# Mutating a minibinder against Nacre protein

A tyrosine flanked by a lysine and an arginine marked the site on Nacre protein, from Pinctada fucata, where an 81-residue minibinder was modelled. Every structure and outcome here was computed, and nothing was measured at the bench.

Target sequence: MTLWILSIVALLSCTYSYGEQNCAQFGMCSGEERFGDTGCYNPGDIMKYPEACLTLRCQKIGNRYKAVFEKIECYYKGRCFRNNETWLQNRGDQCFLWTCTVTNKKYRFRPEPTSCQGK

Starting binder: MKFVKEVLDDFGPDAKLEGVKSYFDPKDNTLYIYILIKFKGLYYYVELEYRYSGGRFYPLNKMIYIDTDLETFLDLFKKAV

Backbone model:
Amino acid sequence: MTLWILSIVALLSCTYSYGEQNCAQFGMCSGEERFGDTGCYNPGDIMKYPEACLTLRCQKIGNRYKAVFEKIECYYKGRCFRNNETWLQNRGDQCFLWTCTVTNKKYRFRPEPTSCQGK
Amino acid sequence: MKFVKEVLDDFGPDAKLEGVKSYFDPKDNTLYIYILIKFKGLYYYVELEYRYSGGRFYPLNKMIYIDTDLETFLDLFKKAV
């Protein structure tokens, strides 16, 4: 009898656990499922998603729990660049030193012509 | 367009082009390109600027806005150009 009940509960739990977790009813923010984060976070917690160069912070805003942008970095070819970090683009006959600049929800790459000899 | 392909390649093969607009201003010989991209579940609104001089295009600026919601960029993209 109890073995059958445990089996049914386990199946229902597995099915239910694949559904979206309602973190809001526990006073928490939901993780970003697009990055495979199914966790719940308290207000003030930091949520890091380096694959998109993002850091979010859980906030309580009125009766809602919302992840807001805390920090972003410049994304380029799978790498994250911090504010004022640079990289060299060598196009053969033209070389550019690119500078990452970060503000709020945006980042900028600004080129400066430079010598192709690694300056 | 070559410049749009370069941006998509910089994101990677999973990047999806959602829209592109461009405008060449002959007063300052500048090509403005506006690109809307979906990548890893996020939306990126990309503004490119290239100066045309001596038969070549030189990069001037690459500005990227990020949001989880496409609606944030729809008005910006519709008003571009």

In the starting model, the binder's fourth strand paired with the target through backbone hydrogen bonds to that tyrosine, Tyr107, and to Lys105 and Phe109. The binder's first helix lay against target Tyr75, Tyr76 and Lys77, while its loops and third strand met target Arg34. Each variant was made from the incumbent, the best design up to that point.

## 1. M63E/I64K

With M63E/I64K, predicted affinity fell sharply. On the binder's fourth strand, Met63 had rested on target Lys106 and Arg108, and Ile64 had paired with and leaned on Tyr107. The variant could not be placed reliably, so its contacts were unknown. Putting charges in place of nonpolar side chains may have disrupted the pairing, but neither mutation could be blamed alone.

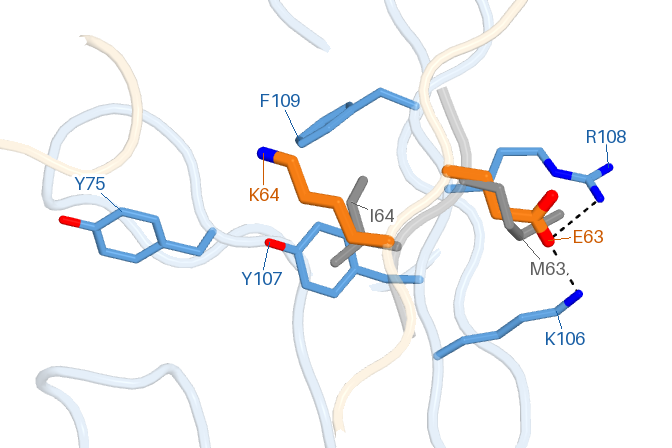
I64K and M63E near target Tyr75 and Lys106 to Phe109, with old side chains gray, new ones orange and target residues blue. These views use one predicted model apiece and draw its polar contacts as dashes; the discussion ignores those that don't recur across predictions.

## 2. K2Q

K2Q left computed binding about the same. Lys2, in the binder's first helix, had sat near the like charge of target Arg91, whereas glutamine made no lasting contact. Binder Glu6 gained a salt bridge to Arg91, and binder Leu42 lost contact with target Leu54.

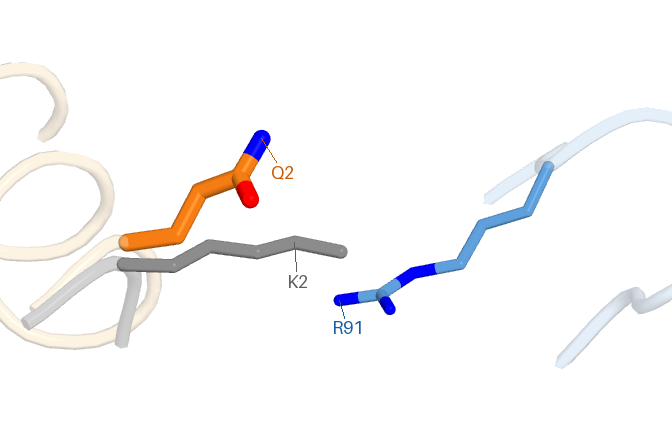
K2Q beside target Arg91.

## 3. K2L

Predicted affinity also held level with K2L. Leucine found no stable partner, and binder Leu42 again left target Leu54. Since neither a polar nor a nonpolar replacement helped, repulsion from target Arg91 probably cost little. The starting design remained the incumbent.

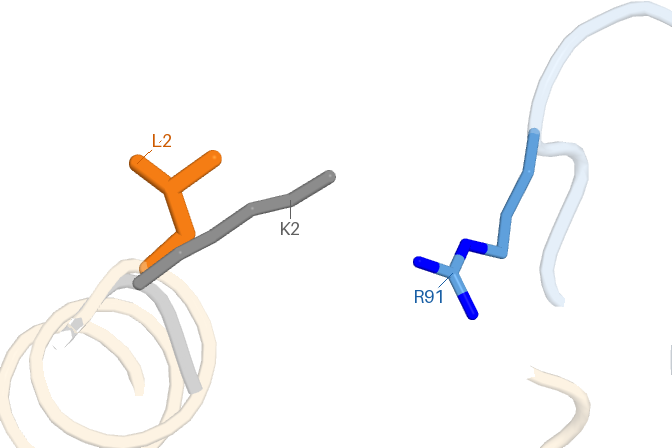
K2L beside target Arg91.

## 4. D10E/N61D

D10E/N61D raised predicted affinity and became the incumbent. In the binder's helix, Glu10 preserved the contacts with target Tyr76 and Lys77, including the backbone hydrogen bond to Lys77. On the fourth strand, Asp61 replaced asparagine's hydrogen bond to target Arg108 with a salt bridge, and binder Ile66 gained contact with target Phe69. The new charge pair seemed the likelier cause, although this variant did not separate the mutations.

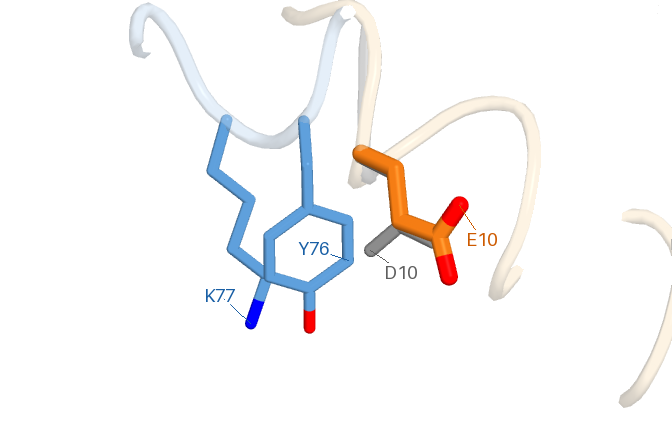
D10E with target Tyr76 and Lys77.

## 5. I64V/I66V

Computed binding went up with I64V/I66V, and both mutations were carried forward. The fourth-strand valines kept their backbone hydrogen bonds, to target Tyr107 and Lys105 respectively, and both still lay against Tyr107. Position 66 lost target Phe69, while binder Lys40 reached target Glu51. Valine retains isoleucine's strand-favoring branch with less bulk and may have fitted more easily, though the contacts did not clearly explain the gain.

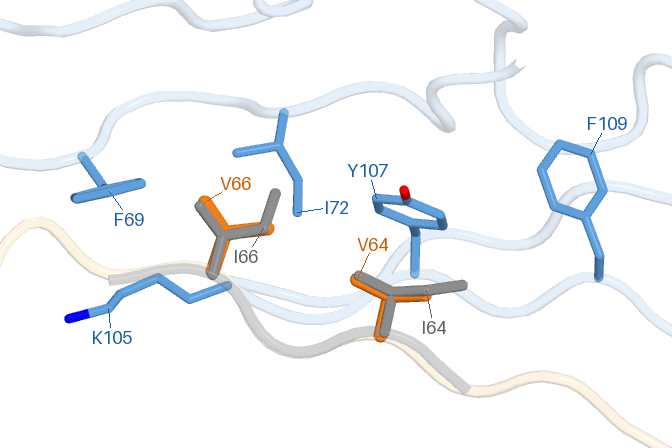
I64V and I66V among target Phe69, Ile72, Lys105, Tyr107 and Phe109.

## 6. G41K/Y58H

The G41K/Y58H variant was expected to be a weaker binder and was dropped. In a binder loop, Lys41 kept glycine's backbone hydrogen bond to target Arg34 and added packing there, while neighboring Lys40 left target Glu51. On the fourth strand, His58 hydrogen-bonded to target Gln94, where tyrosine had packed. Either positive charge beside Arg34 or the smaller ring could have been responsible.

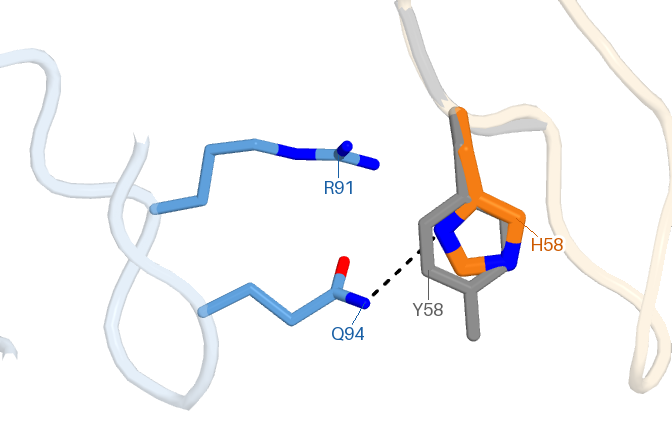
Y58H with target Arg91 and Gln94, the old binder superimposed on the new pose.

## 7. F11V/V64Y

F11V/V64Y sent predicted affinity far down. Phe11, in the binder's helix, had packed against target Tyr75 and made a backbone hydrogen bond to it, but valine only grazed it. Binder Tyr64 retained the pairing and packing with target Tyr107, and binder Lys62 gained contact with target Trp98. The contacts pointed toward the missing phenyl ring, though extra bulk at 64 could not be excluded.

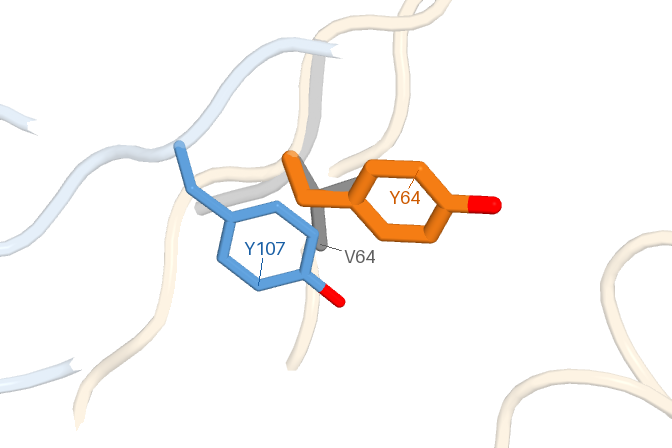
V64Y against target Tyr107.

## 8. F11E

F11E alone caused a large fall in computed binding. Glutamate still touched target Tyr75, but the backbone hydrogen bond disappeared. Binder Phe39 also came away from Tyr75, and binder Val66 from target Tyr107. A carboxylate was apparently a poor substitute for a ring on this aromatic surface, loosening the packing beyond its own position.

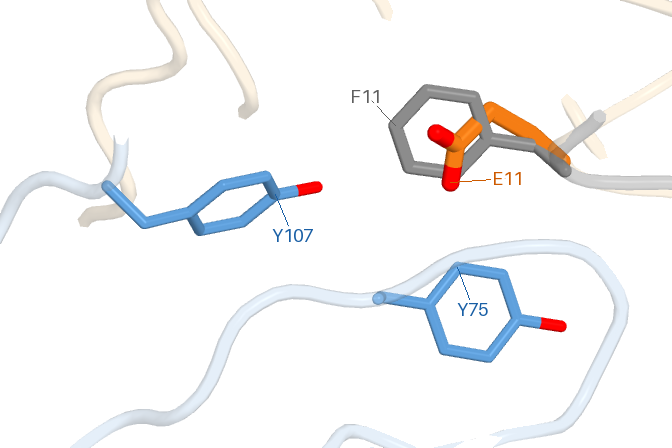
F11E with target Tyr75 and Tyr107.

## 9. N29D/F39A

Predicted affinity was essentially unchanged by N29D/F39A, so the incumbent stayed. Both positions lay on the binder's second strand, where residue 29 had no persistent target contact in either form. Ala39 gave up phenylalanine's contact with target Tyr75, but binder Lys40 settled against Tyr75 and Ala52, perhaps compensating. Binder Phe11 lost its backbone hydrogen bond here too, suggesting that its ring mattered more than that bond.

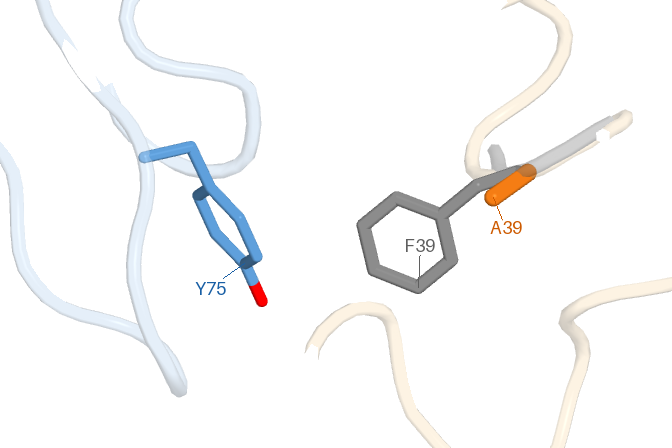
F39A beside target Tyr75.

## 10. M63Q/V66W

M63Q/V66W was expected to make a much weaker binder. Gln63 hydrogen-bonded to target Lys106, where methionine had packed, and stayed against Arg108. Trp66 touched target Ile72 and Lys105 but lacked valine's backbone bond to Lys105 and its contact with Tyr107. Binder Asp67 lost its salt bridge to Lys105, and binder Lys40 left target Glu51. The bulky indole plausibly pried the strand's end away, though it was not tested alone.

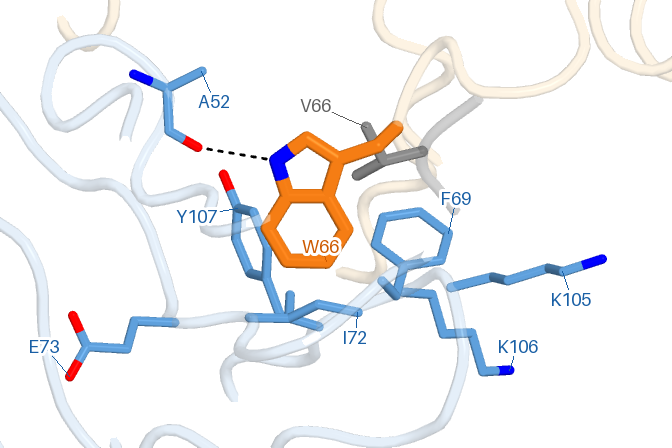
V66W among target Ala52, Phe69, Ile72, Glu73 and Lys105 to Tyr107.

## 11. D61E/D67N

Computed binding went down with D61E/D67N. The binder's longer Glu61 kept the salt bridge to target Arg108 and also reached Arg110. Further along the strand, Asn67 lost aspartate's bridge to target Lys105 and only brushed that residue and Phe69. Neutralizing position 67 may have outweighed any benefit at 61.

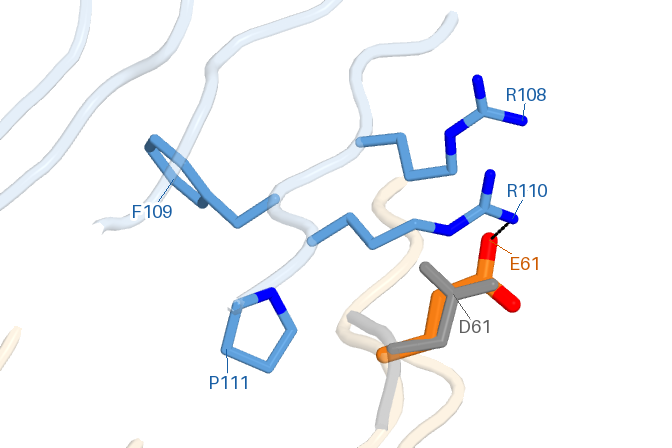
D61E with target Arg108, Phe109, Arg110 and Pro111.

## 12. L42I/V64E

L42I/V64E lowered predicted affinity. On the binder's third strand, Ile42 kept contact with target Arg34 and Phe35 and added Leu54. Glu64 held the pairing and packing with target Tyr107 and added a hydrogen bond to it. Elsewhere, binder Glu6 bridged to target Arg91, while binder Lys40 and Thr68 left target Glu51 and Phe69, respectively. The cost of partly burying a charge at 64 may have exceeded the value of the new contacts.

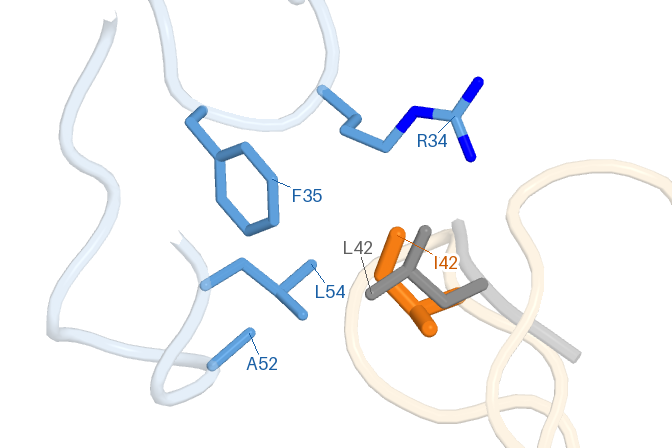
L42I among target Arg34, Phe35, Ala52 and Leu54.

## 13. D61A

After D61A, predicted affinity dropped steeply. Binder Asp61 had packed against target Arg108 and formed a salt bridge with it, whereas alanine scarcely reached Arg108, Phe109 or Pro111. A new bridge from binder Glu6 to target Arg91 did not make up the loss. This single mutation established the importance of Asp61 in the model and supported the charge-pair reading of variant 4.

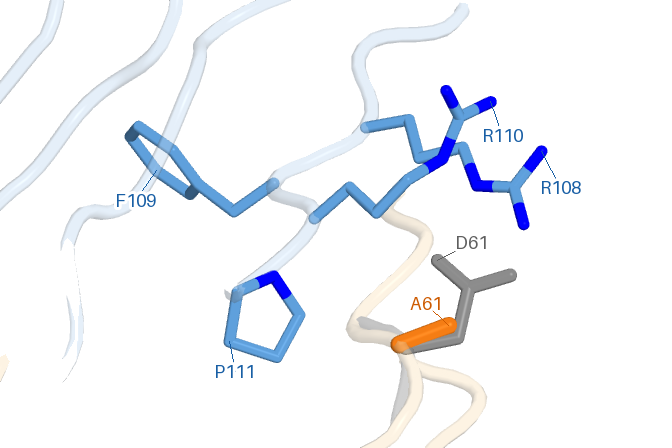
D61A with target Arg108, Phe109, Arg110 and Pro111.

## 14. L42E

The L42E variant was predicted to be a far weaker binder. Leucine had lain against target Arg34 and Phe35; glutamate formed a salt bridge with Arg34 but lost Phe35. Binder Gly41 and Thr68 both lost their hold on Arg34, and binder Lys40 left target Glu51. The charge pair seemed to come at the expense of the surrounding loop contacts.

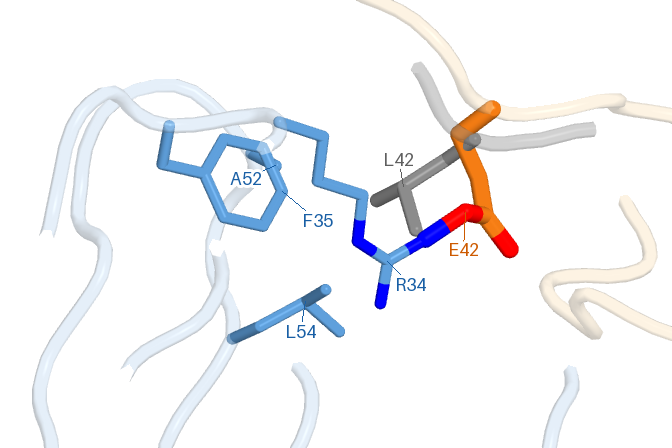
L42E among target Arg34, Phe35, Ala52 and Leu54.

## 15. T68D

Predicted affinity rose with T68D, which became the incumbent. In a binder loop, Thr68 had rested on target Arg34 and Phe69, and aspartate instead formed a salt bridge with Arg34. Binder Val66 gained target Ile72, while binder Leu42 lost target Phe35. Unlike position 42, this loop could presumably offer the arginine an acid without sacrificing a large nonpolar side chain.

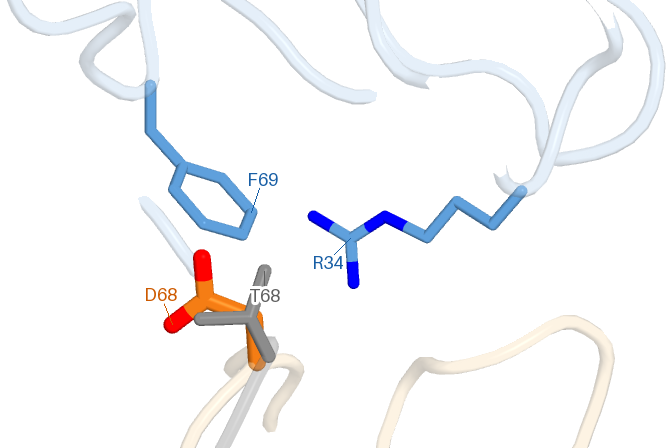
T68D with target Arg34 and Phe69.

## 16. F39L/K62R

F39L/K62R brought computed binding down and was not kept. Binder Leu39 made only glancing contact with target Tyr75, where phenylalanine had packed. Arg62 kept lysine's backbone bond to target Phe109 and added packing on it, but binder Lys40 and Val66 left target Glu51 and Ile72, respectively. Alanine's earlier tolerance at 39 cast some suspicion on Arg62, though the contacts did not settle the cause.

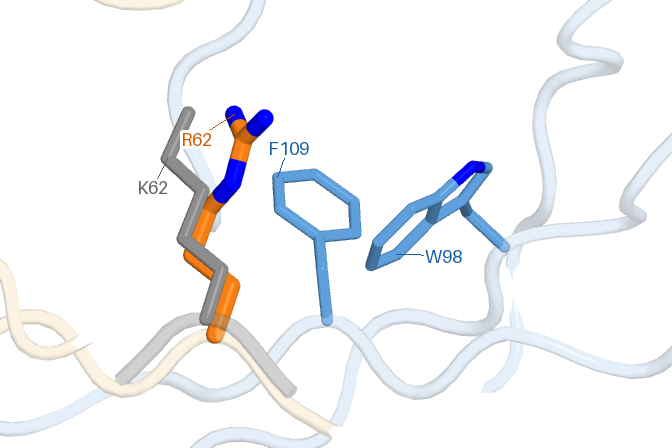
K62R with target Trp98 and Phe109.

## The best design

Variant 15 was the best overall, carrying D10E/N61D/I64V/I66V/T68D. Its interface was modelled with confidence, and it was expected to be a much stronger binder than the starting design.

Final binder: MKFVKEVLDEFGPDAKLEGVKSYFDPKDNTLYIYILIKFKGLYYYVELEYRYSGGRFYPLDKMVYVDDDLETFLDLFKKAV

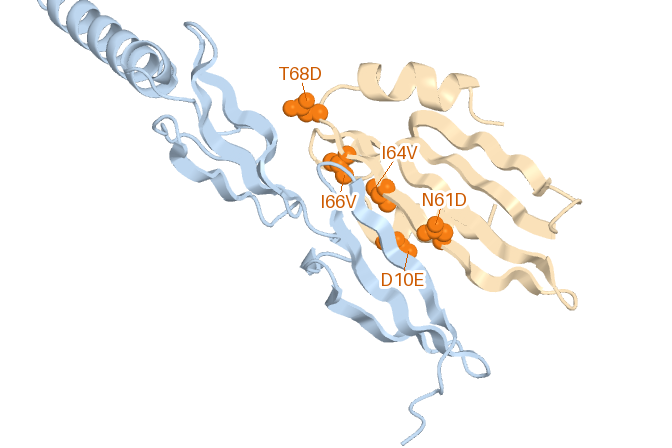
The final complex, with the target pale blue, the binder pale orange and the side chains that differ from the start as orange spheres.

## What the predictions favored

The predictions favored a binder strand whose backbone at 62, 64 and 66 paired with target Phe109, Tyr107 and Lys105, with compact, nonpolar valines at 64 and 66. They favored acids around that stretch facing the target's basic residues: Asp61 at Arg108 (and Arg110 in the final model), Asp68 at Arg34 and, less certainly, Asp67 at Lys105. Hydrophobic side chains suited the flanking positions, with binder Phe11 on target Tyr75 and binder Leu42 ending against target Leu54. Binder Arg56 bridged to target Asp93, and binder Pro59 sat on target Phe96, Trp98 and Pro111, but neither was varied.

The predictions disfavored glutamate at binder positions 11 and 42, even when it made a salt bridge, and alanine at 61. Paired mutations also argued against charge at 64 and large rings at 64 or 66, while position 2 mattered little. Added charge pairs were favored where they left the strand pairing and the hydrophobic side chains in place.